# Designing a nanobody against a bacterial TetR-type protein

The target is a bacterial HTH tetR-type domain-containing protein: MVRDAEATRQRLLEAARDEFATYGIAGARVDRIAAAAQSNKAQIYHYFGNKDGLFDAVFDDMCRVTLDEVPIDATDLPEYAGRLFDSYRRRPWVQRIATWYRLERASTADLLPIVVASNTAKIEAISAAQRAGTLPDRFAPSVLLGLVLHLSGFWSSNTPEFDAAVDIASPDAQRRVVVDAVAALVS

The starting nanobody (VHH) has the sequence: QVQLVESGGGLVQAGGSLRLSCAASGSIGSIYVRGWYRQAPGKQRELVATIMSEGLIIYADSVKGRFTISRDNAKNTVYLQMNSLKPEDTAVYYCRHLDVTRKTVDDYWGQGTQVTVSS

Modelled complex:
Amino acid sequence: MVRDAEATRQRLLEAARDEFATYGIAGARVDRIAAAAQSNKAQIYHYFGNKDGLFDAVFDDMCRVTLDEVPIDATDLPEYAGRLFDSYRRRPWVQRIATWYRLERASTADLLPIVVASNTAKIEAISAAQRAGTLPDRFAPSVLLGLVLHLSGFWSSNTPEFDAAVDIASPDAQRRVVVDAVAALVS
Amino acid sequence: QVQLVESGGGLVQAGGSLRLSCAASGSIGSIYVRGWYRQAPGKQRELVATIMSEGLIIYADSVKGRFTISRDNAKNTVYLQMNSLKPEDTAVYYCRHLDVTRKTVDDYWGQGTQVTVSS
Repeated sequence: MVRDAEATRQRLLEAARDEFATYGIAGARVDRIAAAAQSNKAQIYHYFGNKDGLFDAVFDDMCRVTLDEVPIDATDLPEYAGRLFDSYRRRPWVQRIATWYRLERASTADLLPIVVASNTAKIEAISAAQRAGTLPDRFAPSVLLGLVLHLSGFWSSNTPEFDAAVDIASPDAQRRVVVDAVAALVS
Repeated sequence: QVQLVESGGGLVQAGGSLRLSCAASGSIGSIYVRGWYRQAPGKQRELVATIMSEGLIIYADSVKGRFTISRDNAKNTVYLQMNSLKPEDTAVYYCRHLDVTRKTVDDYWGQGTQVTVSS
């Protein structure tokens, strides 16, 4: 039944998300994912092909959710970054999985097509705003996007040493730092 | 590989409407960005609107509220409904299709269709 298959697929994605966030791609175990989803390995291979295909599906799903929740607004990149910060607070596994991806997959030739497509669309939005004169053209549109995305995740990737040194703990104050940093970047 | 056929351009009075179509054929992947760009004489080509295979839509600020991008997946066709047209919308409108796989990024452009808005 279509609803039963979708429910199973979704349980597998959620279990995989938690496994990948905790153990990375290489450390993730398909048998733990299957057990956590109250499913079996055959279902994982049926829906996703293999562990890499399962990871791609997890990454694709979290990209789609983020794109839907926080569409780019090239007329207000500071607030766009603030809204990304809010989203990462609600979904802390997003930045963990993105970090594992960067560490483990950076040297491969394989692309995540959803990331390429979404970055292309975002770069075009920034480029259009630069041509319209509503954003400075100090940085190429792709570079500016990268800087904004990195700043939006600033509070998600700090070391314990930095967290111990920094005085800014409230979510509102942390958000203001992100918004103000991007505002300075695009001034 | 991917062929794009544009239609729907023409001459229209200011305040009028036109609907552009971009039908794609050939080997279309499951992940893509499709959209409309325009180029007025003596100006650089600029984004008008895009839609991702996943449904994300982006509009240029100059067309927000007046233009609507949509698609019919069964026909592999993307539409641009252009309302409240202004003389500054006069341009050649190009369909673009960016087809993305794990290994390649393939960029396709249509031949362009003229839109002329008279005052």

The site is mostly helical. The nanobody's CDR1 and CDR2 face the target's Arg64, Leu67 and the helix from Pro113 to Ala125. CDR3 also lies along that helix and reaches the target's Asp56, Asp110 and Glu124. Residues are numbered sequentially along each chain, not by an antibody scheme.

All structures and binding effects described here are computed, not measured. Each design is compared with the parent, the best design up to that point. Mutations are always in the nanobody, and the residues they contact belong to the target.

## 1. R96S + V100I

In CDR3, Arg96 forms a salt bridge with the target's Glu124, while Val100 rests against Pro113 and Val116. With both replaced, predicted binding is much weaker, and no reliable complex emerges. Serine is too short to replace the bridge and has no charge, making it the likelier cause, although the mutations are not separated here.

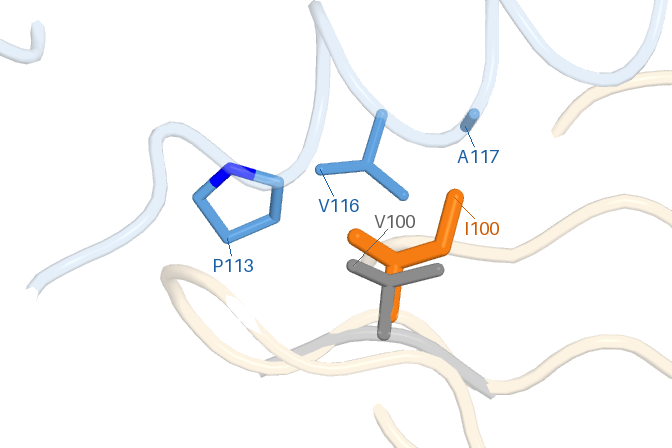
V100I laid onto the parent's pose near Pro113, Val116 and Ala117, with the old side chain gray, the new one orange and target residues blue. Here and below, any dashes link polar atoms that lie close in one sampled model; the text goes by what most predictions agree on, which may be fewer bonds.

## 2. L56M + D106R

Leu56 in CDR2 contacts the target's Leu67, and Asp106 in CDR3 has no consistent partner. The modelled interaction gets stronger, and this design becomes the parent. Met56 still meets Leu67, while Arg106 also lacks a partner. Methionine's flexibility or the altered charge could help, but the contacts do not explain the gain.

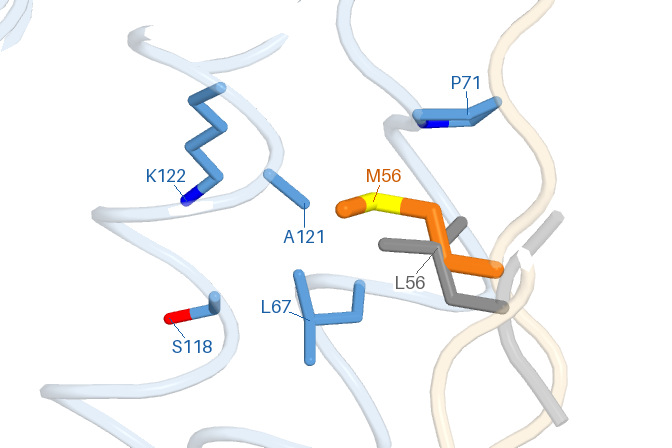
L56M among the target's Leu67, Ser118, Ala121 and Lys122.

## 3. G29A + E54F

Gly29 in CDR1 makes no steady contact. Glu54 in CDR2 lies against the target's Arg64 and Ile114 and forms a salt bridge with the arginine. The pair comes out ahead in the prediction and is carried forward.

Phe54 gives up the bridge but keeps both neighbours and adds Leu67 and Ala117, while Ala29 stays off the interface. Elsewhere, the nanobody's Leu47 loses Ala128 and its Met52 loses Ser118. Covering a largely nonpolar patch plausibly outweighs these losses, though Ala29 may contribute indirectly.

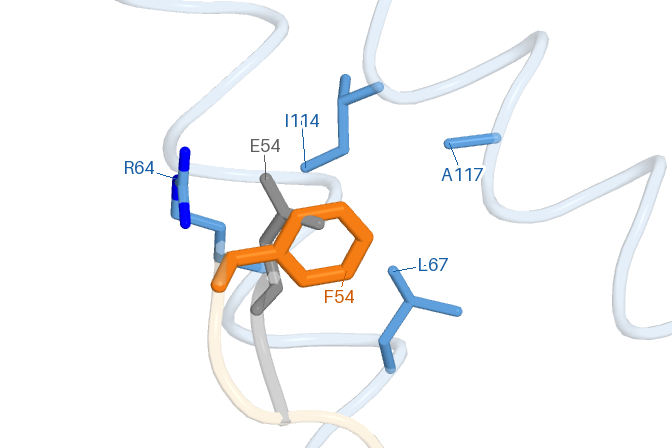
E54F beside the target's Arg64, Leu67, Ile114 and Ala117.

## 4. R96Y + R102L

Arg96 pairs with the target's Glu124. Arg102, in CDR3, forms salt bridges with the target's Asp56 and Asp110 and a backbone hydrogen bond with Leu111, despite the like charge of nearby Arg105. These mutations are predicted to weaken binding greatly, leaving the placement uncertain. Neither tyrosine nor leucine can supply a positive charge, so the acidic residues probably go unanswered.

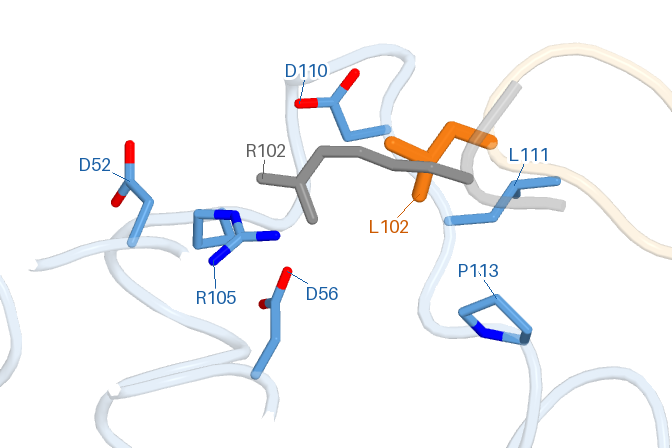
R102L laid onto the parent's pose near the target's Asp56, Arg105, Asp110 and Leu111.

## 5. F54V + T104S

Phe54 covers the target's Arg64, Leu67, Ile114 and Ala117, whereas Thr104 only grazes Leu111. Predicted binding is essentially unchanged, and the parent stays. Val54 retains just Arg64 and Ile114, and Ser104 still brushes Leu111. The nanobody's Leu47 and Met52 regain Ala128 and Ser118, perhaps compensating. An aromatic ring therefore seems dispensable at position 54 in this background.

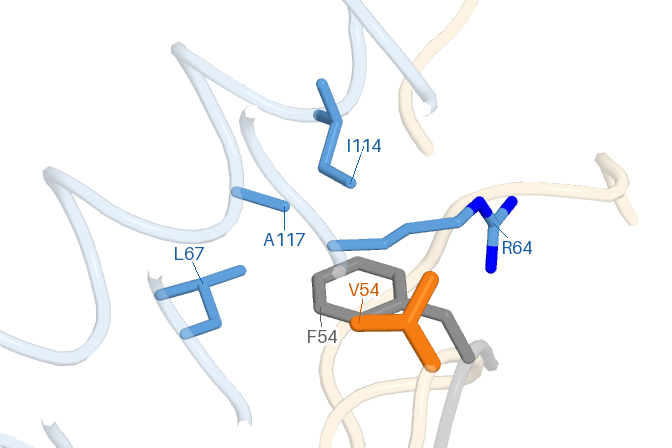
F54V with the target's Arg64, Leu67, Ile114 and Ala117.

## 6. I31V + R96L

Ile31 in CDR1 sits on the target's Pro113, and Arg96 bridges to Glu124. The design falls far behind in the prediction, without a dependable pose. Shortening Ile31 may cost some packing, but the recurring feature is loss of Arg96: small polar, aromatic and aliphatic replacements have now all accompanied large declines.

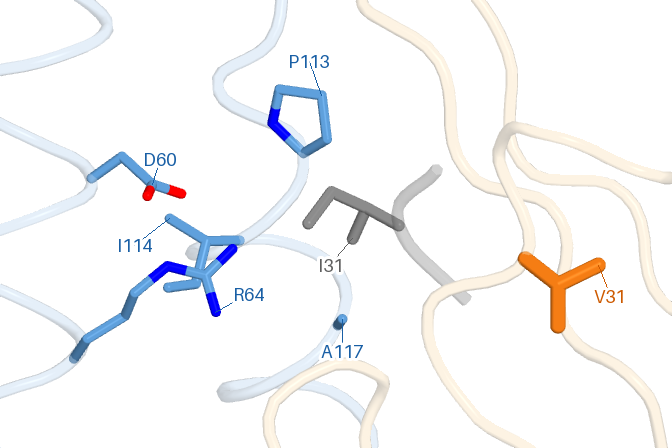
I31V laid onto the parent's pose near the target's Pro113, Ile114 and Ala117.

## 7. V33I + R106P

Val33 in CDR1 touches the target's Ala117, and Arg106 has no regular partner. Here the modelled interaction gets much weaker. Ile33 extends to Thr120, which the nanobody's Leu98 loses, and Pro106 remains off the interface. These contacts hardly account for so large a decline. Proline restricts the backbone and may disturb the shape of CDR3.

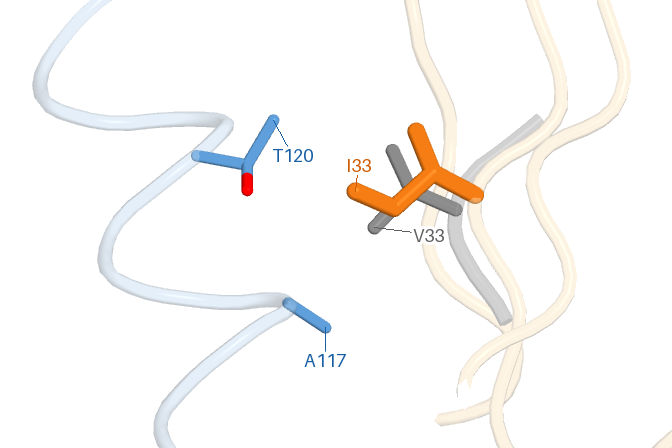
V33I next to the target's Ala117 and Thr120.

## 8. I31L + T50F

Ile31 contacts the target's Pro113, while Thr50 in CDR2 makes no lasting contact. Predicted binding is far weaker. Leu31 touches Pro113 and Ile114, Phe50 meets Ala121 and Glu124, and the nanobody's Met52 shifts from Ala121 to Ser118. Added contacts need not be favourable: the ring may crowd the helix and the Glu124 salt bridge, although Leu31 could share responsibility.

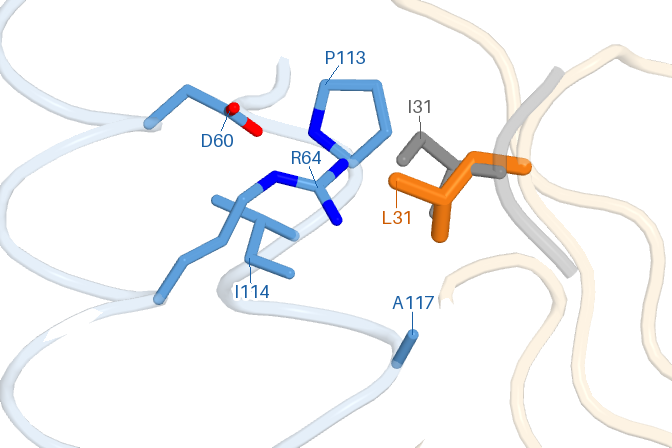
I31L near the target's Arg64, Pro113 and Ile114.

## 9. V33I + M52T

Val33 rests on the target's Ala117, and Met52 in CDR2 now rests on Ala121. The combination is predicted to strengthen binding and becomes the new parent.

Ile33 spans Ala117 and Thr120, while Thr52 only skims Ala121. The nanobody's Phe54 gains Ser118, and its Met56 gains Ser118 and Ala121. A smaller residue at 52 may let its neighbours settle against the helix. Since V33I is tolerated here, R106P becomes the likelier cause of the decline in design 7.

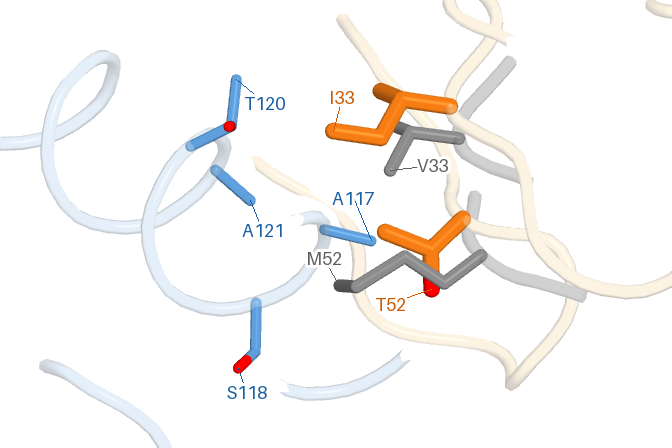
V33I + M52T along the target's Ala117, Ser118, Thr120 and Ala121.

## 10. M56F + T101K

Met56 lies across the target's Ser118, Ala121 and Lys122, and Thr101 in CDR3 lightly touches Leu111 and Pro113. In the prediction, this design comes out far behind. Phe56 keeps Ala121 but trades the other contacts for Pro71 and Ile72, while Lys101 only brushes Pro113. A rigid ring may follow the helix less well than methionine, though the lysine's effect is not isolated.

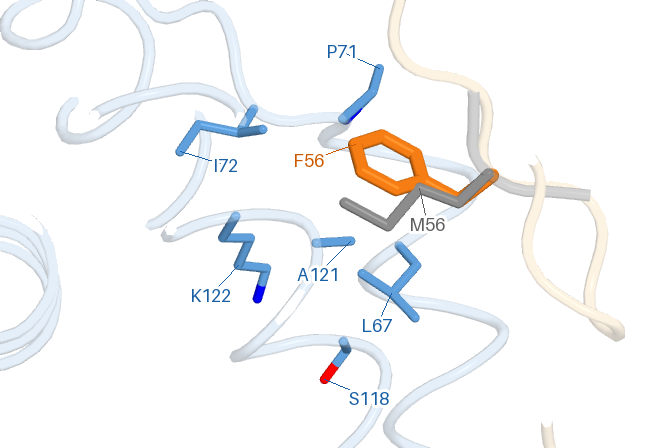
M56F amid the target's Pro71, Ile72, Ser118, Ala121 and Lys122.

## 11. R96Y + L98D

Arg96 pairs with the target's Glu124, and Leu98 in CDR3 contacts Thr120. The modelled interaction gets far weaker, and no convincing arrangement is found. Besides removing the salt bridge, the mutations replace nonpolar packing with a negative charge near Glu124, which probably adds repulsion.

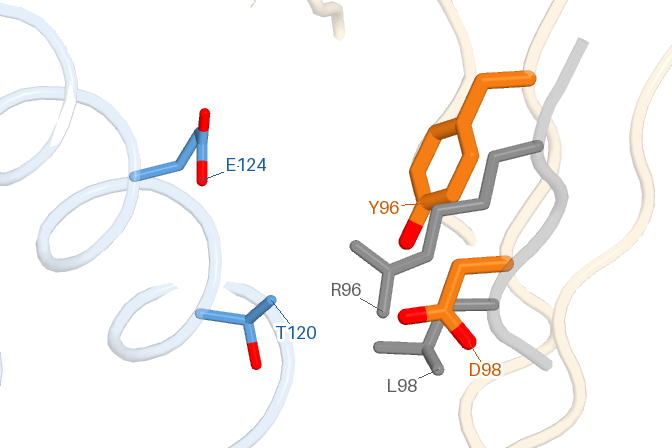
R96Y + L98D with the target's Thr120 and Glu124.

## 12. M56D + R102I

The nanobody's Met56 contacts Ser118, Ala121 and Lys122, while Arg102 bridges to the target's Asp56 and Asp110. Predicted binding is again much weaker, with no trustworthy pose. Aspartate is a short, charged substitute for methionine, and isoleucine cannot form salt bridges. Either mutation might suffice to explain the decline.

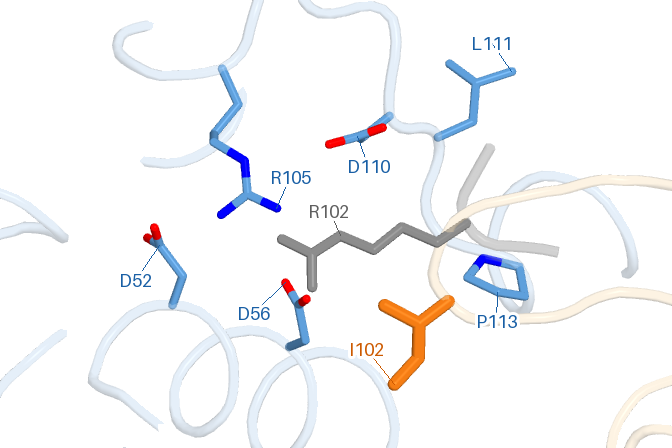
R102I laid onto no new partner, shown with the target's Asp56, Arg105, Asp110 and Leu111.

## 13. V100M + K103I

Val100 contacts the target's Pro113 and Val116, and Lys103 in CDR3 forms a salt bridge with Asp110. Together the mutations are predicted to weaken binding sharply. Met100 exchanges Val116 for Ala117, and Ile103 scarcely reaches Asp110. The nanobody's Arg102 gains Pro113, while its Leu98 loses Thr120. The missing bridge is a plausible cause, possibly compounded by methionine's fit.

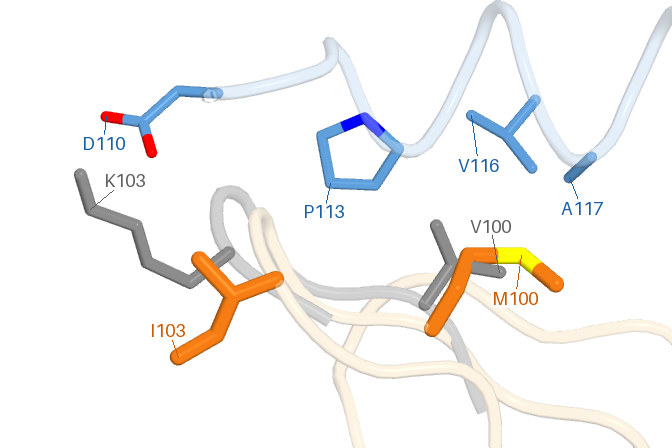
V100M + K103I beside the target's Asp110, Pro113, Val116 and Ala117.

## 14. V100I + D107E

Val100 sits on the target's Pro113 and Val116, whereas Asp107 in CDR3 has no stable contact. The modelled interaction stays about level, so the parent is retained. Ile100 keeps both partners and adds Ala117, while Glu107 remains unengaged.

As in design 13, the nanobody's Arg102 gains Pro113 and its Leu98 loses Thr120, so those shifts seem unlikely to explain that decline. The tolerance of V100I also points to R96S as the damaging mutation in design 1.

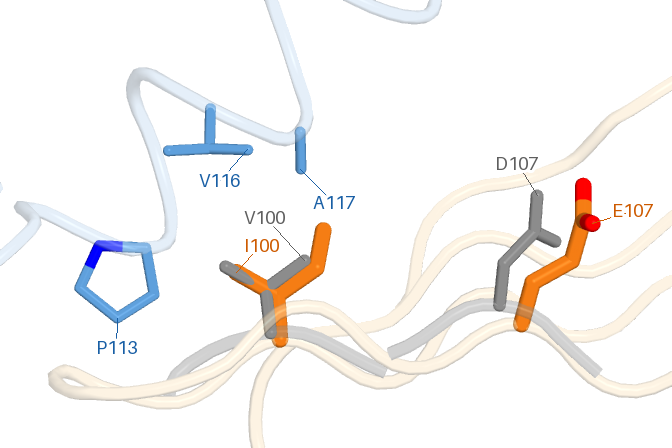
V100I against the target's Pro113, Val116 and Ala117.

## 15. I31F + T52R

Ile31 now contacts the target's Pro113 and Ile114, and Thr52 just reaches Ala121. Predicted binding is far weaker, and the complex is no longer placed with confidence. Both replacements are bulky and may not fit against the helix. Arginine also brings a positive charge near the target's Lys122.

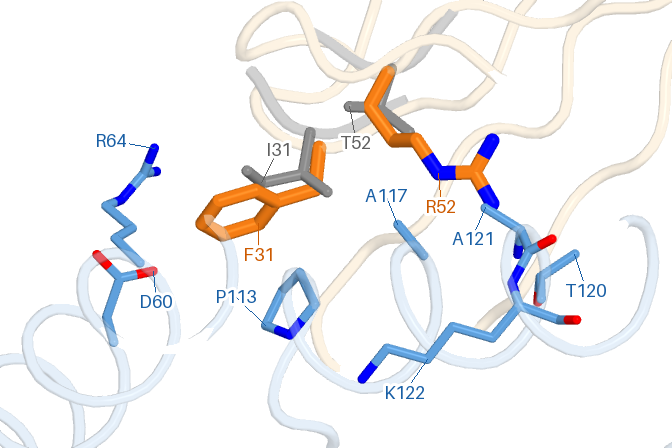
I31F + T52R laid onto the parent's pose near the target's Pro113, Ala117, Ala121 and Lys122.

## 16. F54E + M56I

Phe54 covers the target's Leu67, Ile114, Ala117 and Ser118, with Met56 alongside on Ser118, Ala121 and Lys122. This design comes out far behind in the prediction and yields no reliable pose. Glu54 was compatible with the starting complex, but with Met52 now shortened, the interface may depend more on packing at 54. Branched isoleucine may also lack methionine's reach.

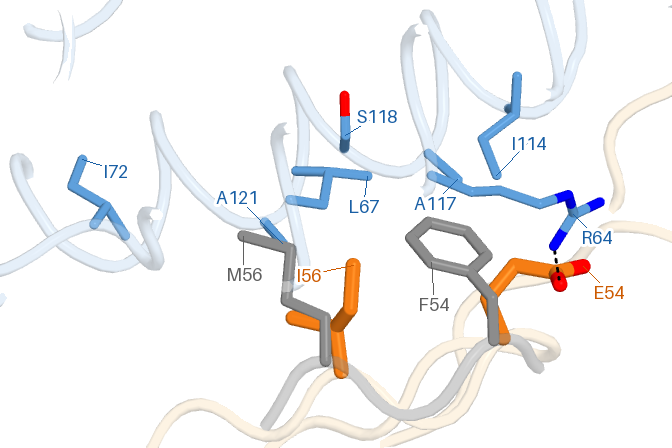
F54E + M56I with the target's Arg64, Leu67, Ile114, Ser118 and Ala121.

## 17. F54Y + I58V

Phe54 contacts the target's Leu67, Ile114, Ala117 and Ser118, while Ile58 in CDR2 lies on Ala121 and Ala125. The modelled interaction gets weaker, and the parent stands.

Tyr54 forms a hydrogen bond to the backbone of Ser118 but loses Ala117, and Val58 exchanges Ala121 for Glu124. In the nanobody, Asp61 gains Ala132, Tyr37 loses Glu124 and Met56 loses Ser118. The new hydrogen bond apparently does not repay the disturbed packing.

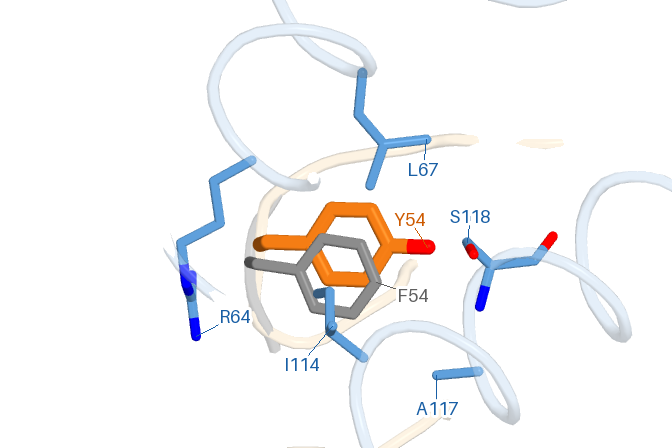
F54Y among the target's Leu67, Ile114, Ala117 and Ser118.

## The best design and what the target favours

The best design is design 9, which carries G29A + V33I + M52T + E54F + L56M + D106R. Its predicted binding is much stronger than that of the starting nanobody, and its interface is modelled with confidence.

Its sequence is: QVQLVESGGGLVQAGGSLRLSCAASGSIASIYIRGWYRQAPGKQRELVATITSFGMIIYADSVKGRFTISRDNAKNTVYLQMNSLKPEDTAVYYCRHLDVTRKTVRDYWGQGTQVTVSS

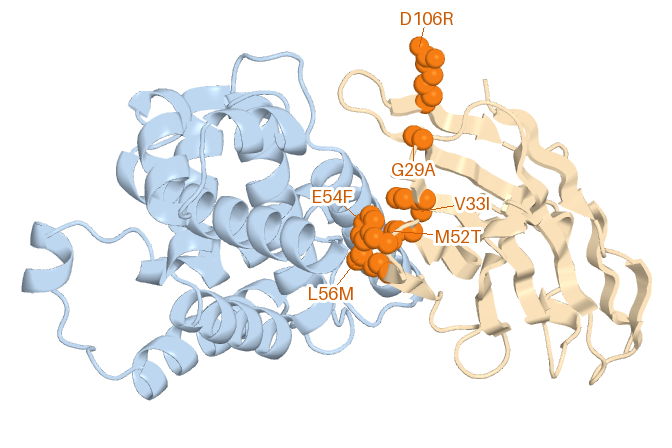
The final complex, with the target pale blue, the nanobody pale orange and side chains that differ from the start as orange spheres.

The predictions favour positive CDR3 residues facing the target's acids: Arg96 for Glu124, Arg102 for Asp56 and Asp110, and Lys103 for Asp110. Every design removing one falls far behind, although each also carries another mutation. The evidence is strongest for Arg96.

Along the target's helix, they favour nonpolar side chains of fitting size. On the nanobody, these are isoleucine at 31, 33 and 58, leucine at 98, and valine or isoleucine at 100, with framework Tyr37 and Leu47 against the target's Glu124. In CDR2, the preferred combination is a small Thr52, Phe54 over the target's Leu67 and Ile114, and a flexible Met56 over its Ser118 and Ala121. Valine at 54 is tolerated while Met52 is present.

Judging from paired mutations, the predictions argue against added bulk at nanobody positions 31, 50 and 52, a ring at 56, acids at 54, 56 or 98, and proline at 106. Extra contacts appear useful only when the salt bridges and neighbouring packing are preserved.